Client: The target is a PRD domain-containing protein from Fusibacter: MENSIYERLEILKNAGQITGKMESAIVAFAKKMESEYHLNFDEENGAMLVTHFATALSRIERGETVEKMDDFLLEQIAQTPSYKALSKYLEVVEAHMGWCIPEAEIGYIAAHFCTVIEKGGMK

The starting nanobody, numbered sequentially like the target, is: EVQLQASGGGLVQAGGSLRLSCAASRSVSSFLKLGWYRQAPGKQRELVASINFDGYLDYPDSVKGRFAISRDNAENTVYLQMNSLKPEDTAVYYCNTELVRGLQFWGQGTQVTVSS

Predicted structure:
Amino acid sequence: MENSIYERLEILKNAGQITGKMESAIVAFAKKMESEYHLNFDEENGAMLVTHFATALSRIERGETVEKMDDFLLEQIAQTPSYKALSKYLEVVEAHMGWCIPEAEIGYIAAHFCTVIEKGGMK
Amino acid sequence: EVQLQASGGGLVQAGGSLRLSCAASRSVSSFLKLGWYRQAPGKQRELVASINFDGYLDYPDSVKGRFAISRDNAENTVYLQMNSLKPEDTAVYYCNTELVRGLQFWGQGTQVTVSS
């Protein structure tokens, strides 16, 4: 994981947008992806994922909600091979945070997760 | 199935304005990225505006400051406000939604013609 991604998370933390616990959860999620899919996160492939996760975790902790993803569109994401792996990554984040990720957030996290894996390729 | 219907194109004098609309058959809040592209005759299709799920905007230098993308989640509509139009903005304009990289949905285009 390149320094630019850590710097992005540090900026968000110093601005009070995420906590140190949230930072640790996002890093753990990203590091697991790098290990299992042989990725190296940089600004091009990682910035959107980590920023979305920062926004999502902060929203959840504030008690704010998002509109659940359209069921048809969620079904399209669920057809991607990498979607099946997402639950074990969510467990890592949930263990760090001490709470469950709301169902309404999962589709959007899945879209980012699958996009990174497709672009970086299990190829 | 995702259907996108672009409208609002037409003939306009240089320096004028147009507002394009893209009605979606699915919730626009569900997509990772919403965008407007254009293609002039003999040119490659190019991005002119995008807004992602988290509200981040992207514009190429050729339109920055003149074009503005927005969305209305209640109306399931994406807009492109085009100001200070130039003859080189003449193109077919397409709206696009992206669910994941490699899974995109495109509308039919709307012609914009800017006369000098």
């Amino acid at each position: 994981m390149e320094n630019s991604i850590y710097e992005r998370l540090e900026i968000l933390k110093n601005a009070g947008q995420i906590t140190g616990k949230m930072e640790s959860a996002i890093v753990a999620f990203a590091k697991k992806m790098e290990s299992e899919y042989h990725l190296n996160f940089d600004e091009e492939n990682g910035a959107m994922l980590v920023t979305h996760f920062a926004t999502a975790l902060s929203r959840i902790e504030r008690g704010e909600t998002v509109e659940k993803m359209d069921d048809f569109l969620l079904e399209q994401i669920a057809q991607t091979p990498s979607y099946k792996a997402l639950s074990k990554y969510l467990e890592v984040v949930e263990a760090h945070m001490g709470w469950c990720i709301p169902e309404a957030e999962i589709g959007y996290i899945a879209a980012h997760f699958c996009t990174v894996i497709e672009k970086g390729g299990m190829k | 199935e995702v259907q996108l219907q672009a409208s609002g194109g037409g003939l306009v004098q240089a320096g004028g304005s147009l507002r394009l609309s893209c009605a979606a058959s699915r919730s626009v809040s569900s997509f990772l990225k919403l965008g407007w592209y254009r293609q002039a005759p003999g040119k490659q299709r190019e991005l002119v505006a995008s807004i992602n799920f988290d509200g981040y905007l992207d514009y190429p230098d050729s339109v920055k400051g003149r074009f503005a993308i927005s969305r209305d989640n209640a109306e399931n509509t994406v807009y492109l406000q085009m100001n200070s139009l130039k003859p080189e903005d003449t193109a077919v304009y397409y709206c696009n939604t992206e669910l994941v990289r490699g899974l995109q949905f495109w509308g039919q285009g709307t012609q914009v013609t800017v006369s000098s």

Consultant: All structures and outcomes here come from computed predictions of the interface, not from measurements.

Client: What does F31P in the binder's CDR1 do?

Consultant: The modelled interface deteriorates. F31 rests against target L73, whereas the proline mutant has no reliable placement. Losing the aromatic ring or constraining the loop's backbone could be responsible.

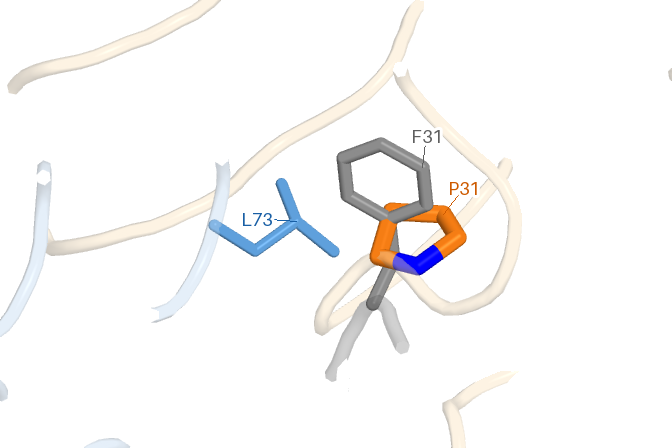
F31P beside target L73, with the old side chain gray, the new one orange and target residues blue. Dashes in these pictures mark polar contacts in a single prediction; the text counts only contacts that most of the models share.

Client: And R101L in CDR3?

Consultant: The predicted effect is positive. R101 lies against target T115 but brings its positive charge near target K119. Leucine keeps the backbone hydrogen bond to T115 and meets target T80 and E118, so relief of repulsion and new packing may both help. This mutant becomes the parent.

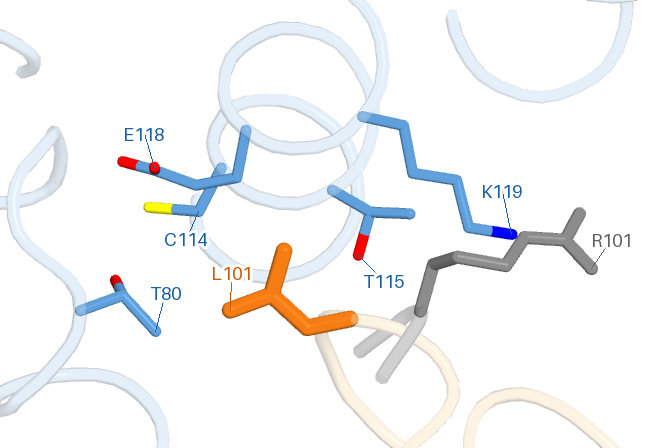
R101L with target T80, C114, T115, E118 and K119.

Client: What about S30T+D54L+Y56I, across CDR1 and CDR2?

Consultant: The modelled interface deteriorates sharply, leaving no dependable pose. In the parent, S30 hydrogen-bonds to the backbone of target D70, D54 hydrogen-bonds to target H52, and Y56 contacts target T51. Leucine cannot replace that side-chain bond at 54, but the three edits cannot be judged separately.

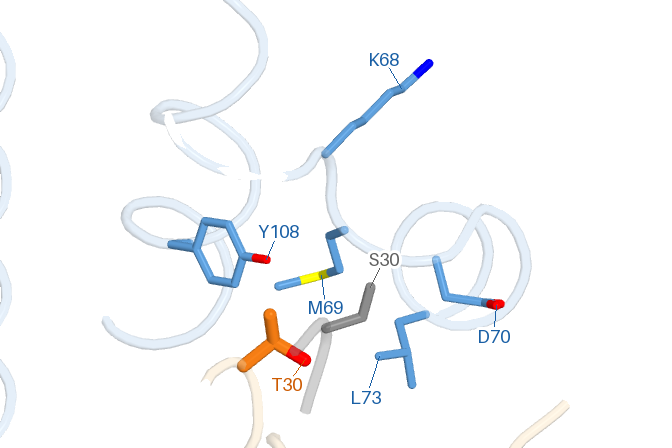
S30T near target M69, D70 and Y108.

Client: How does L99G in CDR3 fare?

Consultant: The modelled interface improves greatly, giving a new parent. L99 sits against target L73 and I77, while glycine only grazes L73. However, binder V100 now reaches target M69 and L73, which suggests that removing bulk lets the neighbor settle into this hydrophobic patch.

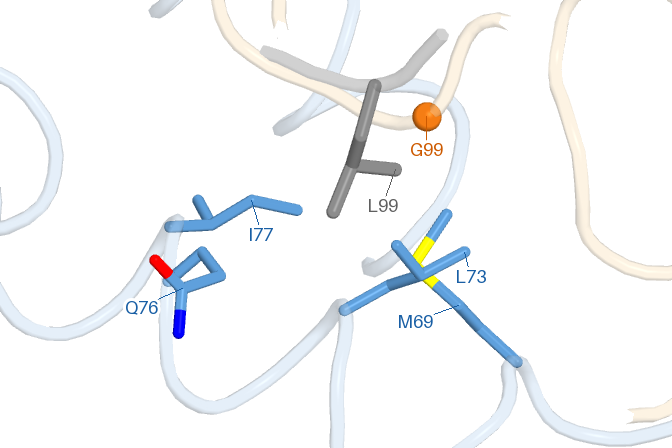
L99G with target M69, L73, Q76 and I77.

Client: What happens with D54E?

Consultant: Its predicted effect is negative. Glutamate keeps aspartate's hydrogen bond to target H52 and its contact with target T55, but binder L32 loses target A111 and H112. The longer side chain may nudge the neighboring loop away.

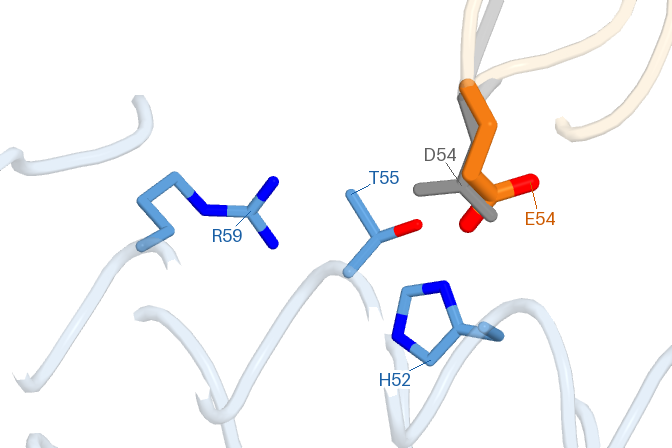
D54E with target H52, T55 and R59.

Client: And L34N+D54E+L103V?

Consultant: Together their predicted effect is positive, and all three are carried forward. E54 now trades target H52 for a hydrogen bond to target T55 and a salt bridge with target R59. Position 34 in CDR1 has no stable contact before or after, and 103 in CDR3 loses a faint one with target Q76. Binder L32 exchanges target H112 for Y108. Since D54E alone is unfavorable, its companions may reposition the loops, but neither is tested separately.

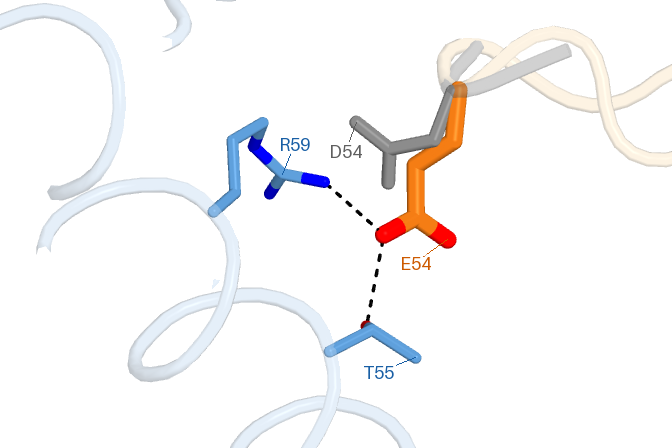
D54E with target T55 and R59, the old binder overlaid on the new pose.

Client: What does F31P do in this parent?

Consultant: The modelled interface deteriorates severely. F31 now touches target D70 as well as L73, and proline again leaves no credible pose. It seems a poor fit in either background.

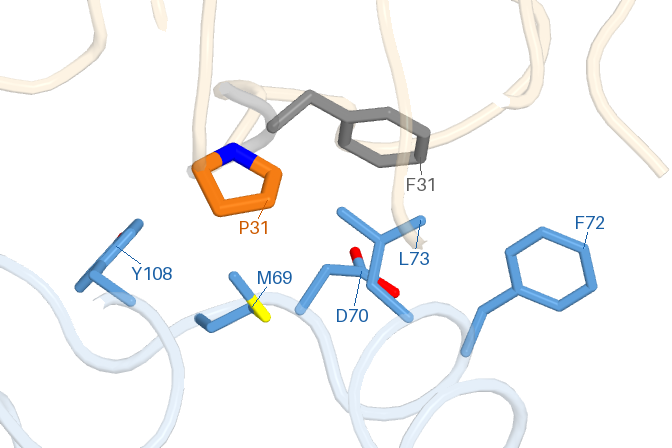
F31P overlaid on the parent's pose, near target D70, F72 and L73.

Client: What about F105D in CDR3?

Consultant: The predicted effect is strongly negative. F105 lies against target F72, an aromatic pairing that aspartate cannot supply, and D105 makes no lasting contact. The binder shifts, losing its R26 salt bridge to target D70 and its S29 hydrogen bond to target E67. The ring probably helps hold the orientation.

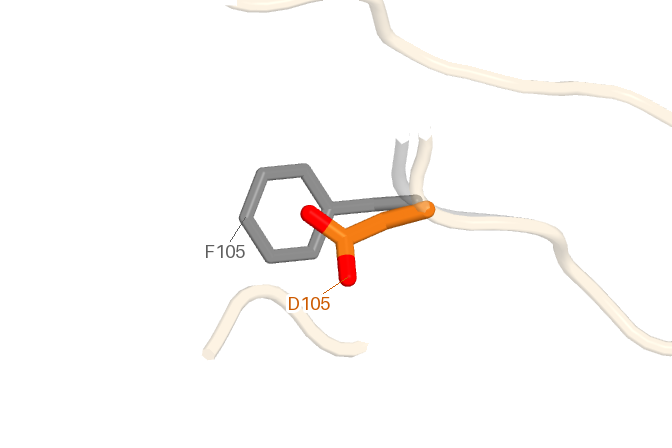
F105D, the old binder overlaid on the new pose, with no target residue close enough to draw.

Client: How about S30F?

Consultant: The modelled interface deteriorates markedly. Phenylalanine still contacts target E67 and M69 and bonds to target D70 backbone to backbone, but the hydrogen bond from the binder's backbone to target Y108 disappears. A large ring may not fit where little serine sits.

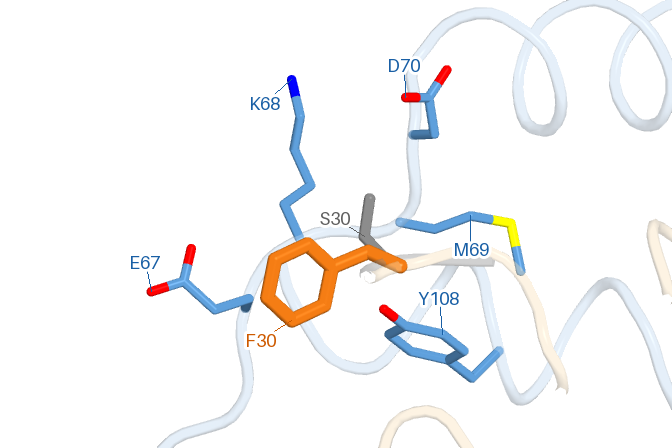
S30F among target E67, K68, M69, D70 and Y108.

Client: And G99S?

Consultant: The predicted effect is negative, by a wide margin. Glycine brushes target L73, while serine brushes target Q76 in a different pose. Such faint contacts explain little. With leucine also trailing glycine, the loop may need the space or backbone freedom that glycine offers.

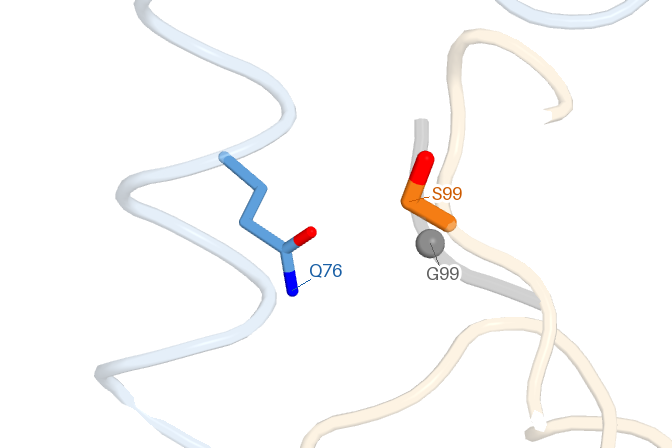
G99S with target Q76, the old binder overlaid on the new pose.

Client: What does L101R give?

Consultant: The modelled interface deteriorates greatly, with no trustworthy placement. In this parent, L101 nestles against target T80 and C114. Arginine is accommodated in the starting design, but its charge probably suits this snug site poorly, with target K119 nearby.

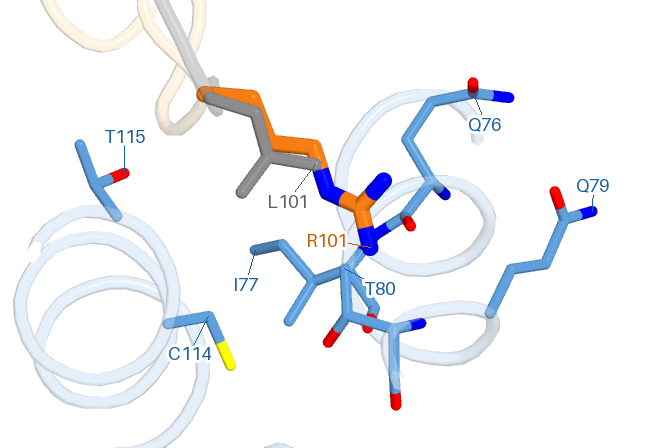
L101R overlaid on the parent's pose, near target T80, C114 and T115.

Client: What about R26Q+F31L+F105L?

Consultant: The predicted effect is heavily negative, and no convincing pose emerges. The edits remove the charge that CDR1's R26 pairs with target D70, the F31 ring on target D70 and L73, and the F105 ring on target F72. Any of these losses could contribute.

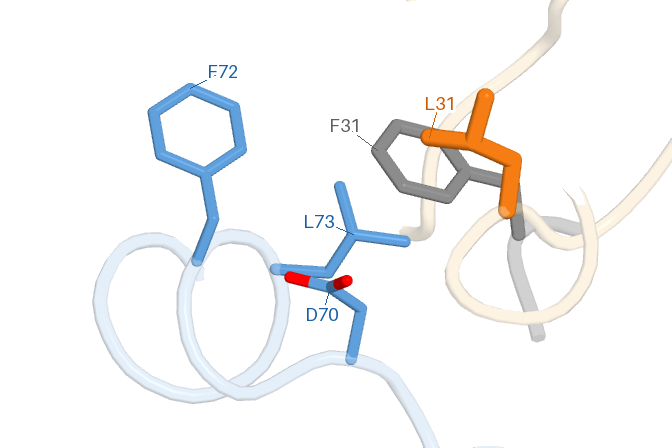
F31L overlaid on the parent's pose, with target D70, F72 and L73.

Client: And L101Q?

Consultant: Here the modelled interface deteriorates substantially. Leucine's packing with target T80 and C114 gives way to glancing contacts with target T80, P81 and E118. The binder moves, and its R26 salt bridge breaks. Glutamine is neutral, so avoiding positive charge seems insufficient: the site appears to prefer a nonpolar side chain.

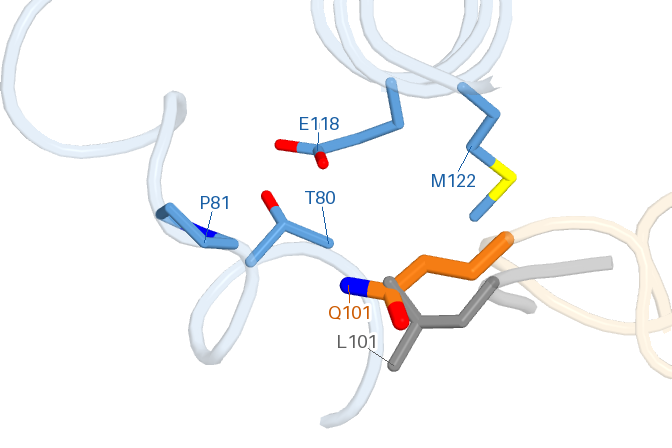
L101Q with target T80, P81, E118 and M122, the old binder overlaid on the new pose.

Client: How does R26Y turn out?

Consultant: Its predicted effect is strongly negative. Arginine forms a salt bridge with target D70, which uncharged tyrosine only skims. New contacts elsewhere, including framework V2 with target F72, do not compensate, suggesting that the charge pair matters.

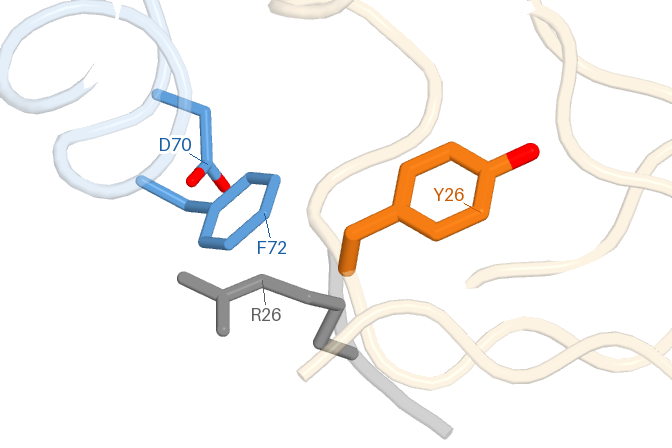
R26Y with target D70 and F72.

Client: What about S30A+F31L+G102T?

Consultant: The modelled interface deteriorates. A30 keeps contact with target E67, M69 and D70 but lacks the hydrogen bond to target Y108, and L31 retains phenylalanine's partners. In CDR3, T102 reaches target K119, where glycine has no steady partner, while binder V100 loses target A111. The losses may outweigh the gains, though no single edit can be blamed.

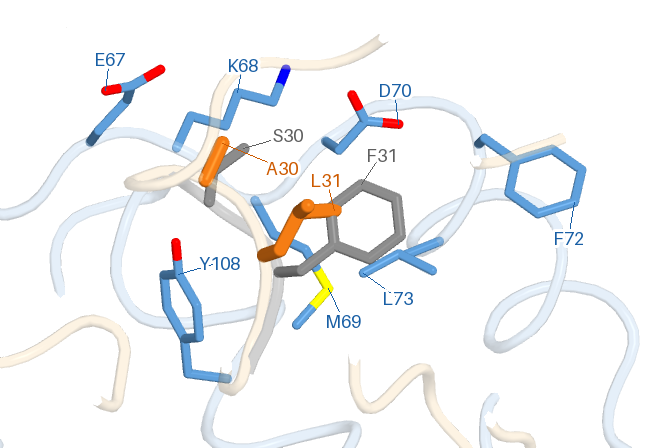
S30A and F31L near target E67, M69, D70, L73 and Y108.

Client: And S27D+G99M+V100I?

Consultant: The predicted effect is large and negative. In CDR1, D27 puts a negative charge near target D70, which serine only brushes. M99 meets target F72 and Q76, where glycine just grazes L73. V100 contacts target M69, L73, I77 and A111, but I100 keeps only I77, adding Q76 and T80. The binder shifts and its R26 salt bridge goes, plausibly through repulsion, crowding or both.

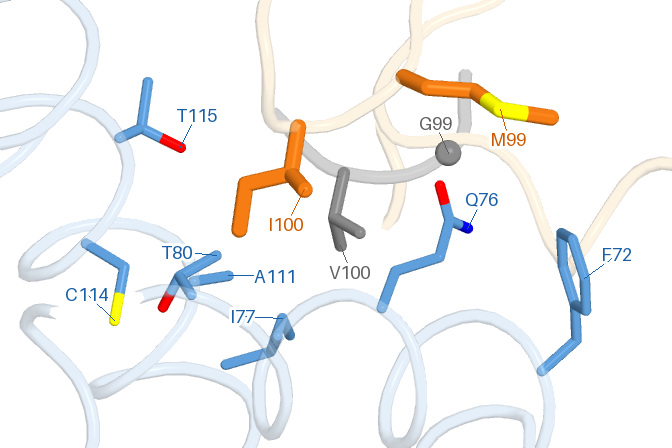
G99M and V100I near target F72, Q76, I77 and T80.

Client: Which design is best overall?

Consultant: The parent carrying L34N+D54E+L99G+R101L+L103V, whose modelled interface is confidently placed and greatly improves on the start.

Its sequence is: EVQLQASGGGLVQAGGSLRLSCAASRSVSSFLKNGWYRQAPGKQRELVASINFEGYLDYPDSVKGRFAISRDNAENTVYLQMNSLKPEDTAVYYCNTEGVLGVQFWGQGTQVTVSS

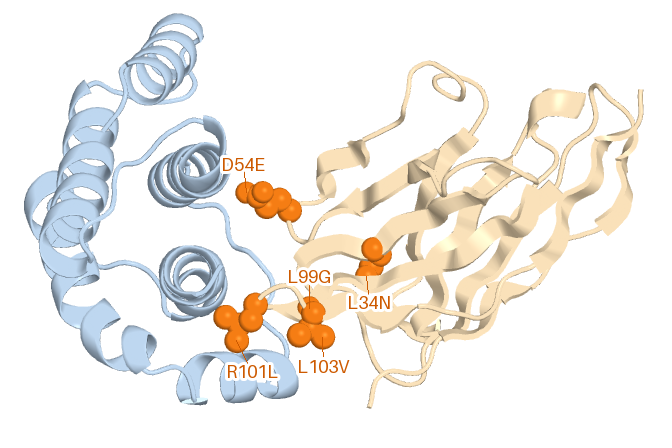
The final complex, target pale blue and binder pale orange, with side chains that differ from the start as orange spheres.

Client: What does this target want from a binder?

Consultant: The predictions favor nonpolar packing on the target's helices: V100 against target M69, L73, I77 and A111, leucine at 101 against target T80 and C114, and aromatic rings at 31 and 105 against target L73 and F72. Glycine at 99 seems to make room for this. Binder L32 and F53 both meet target Y108, though neither is varied.

Around that core, the predictions favor polar partners: R26 for target D70, and a small serine at 30 bonding to the target loop, with S29 beside it reaching target E67. E54 pairs with target R59, but is favored only alongside N34 and V103.

They disfavor proline at 31, bulk at 30, leucine or even serine at 99, arginine or glutamine at 101, aspartate at 105 and loss of the positive charge at 26. An acidic residue near target D70 is also suspect, although that edit appears only in combination.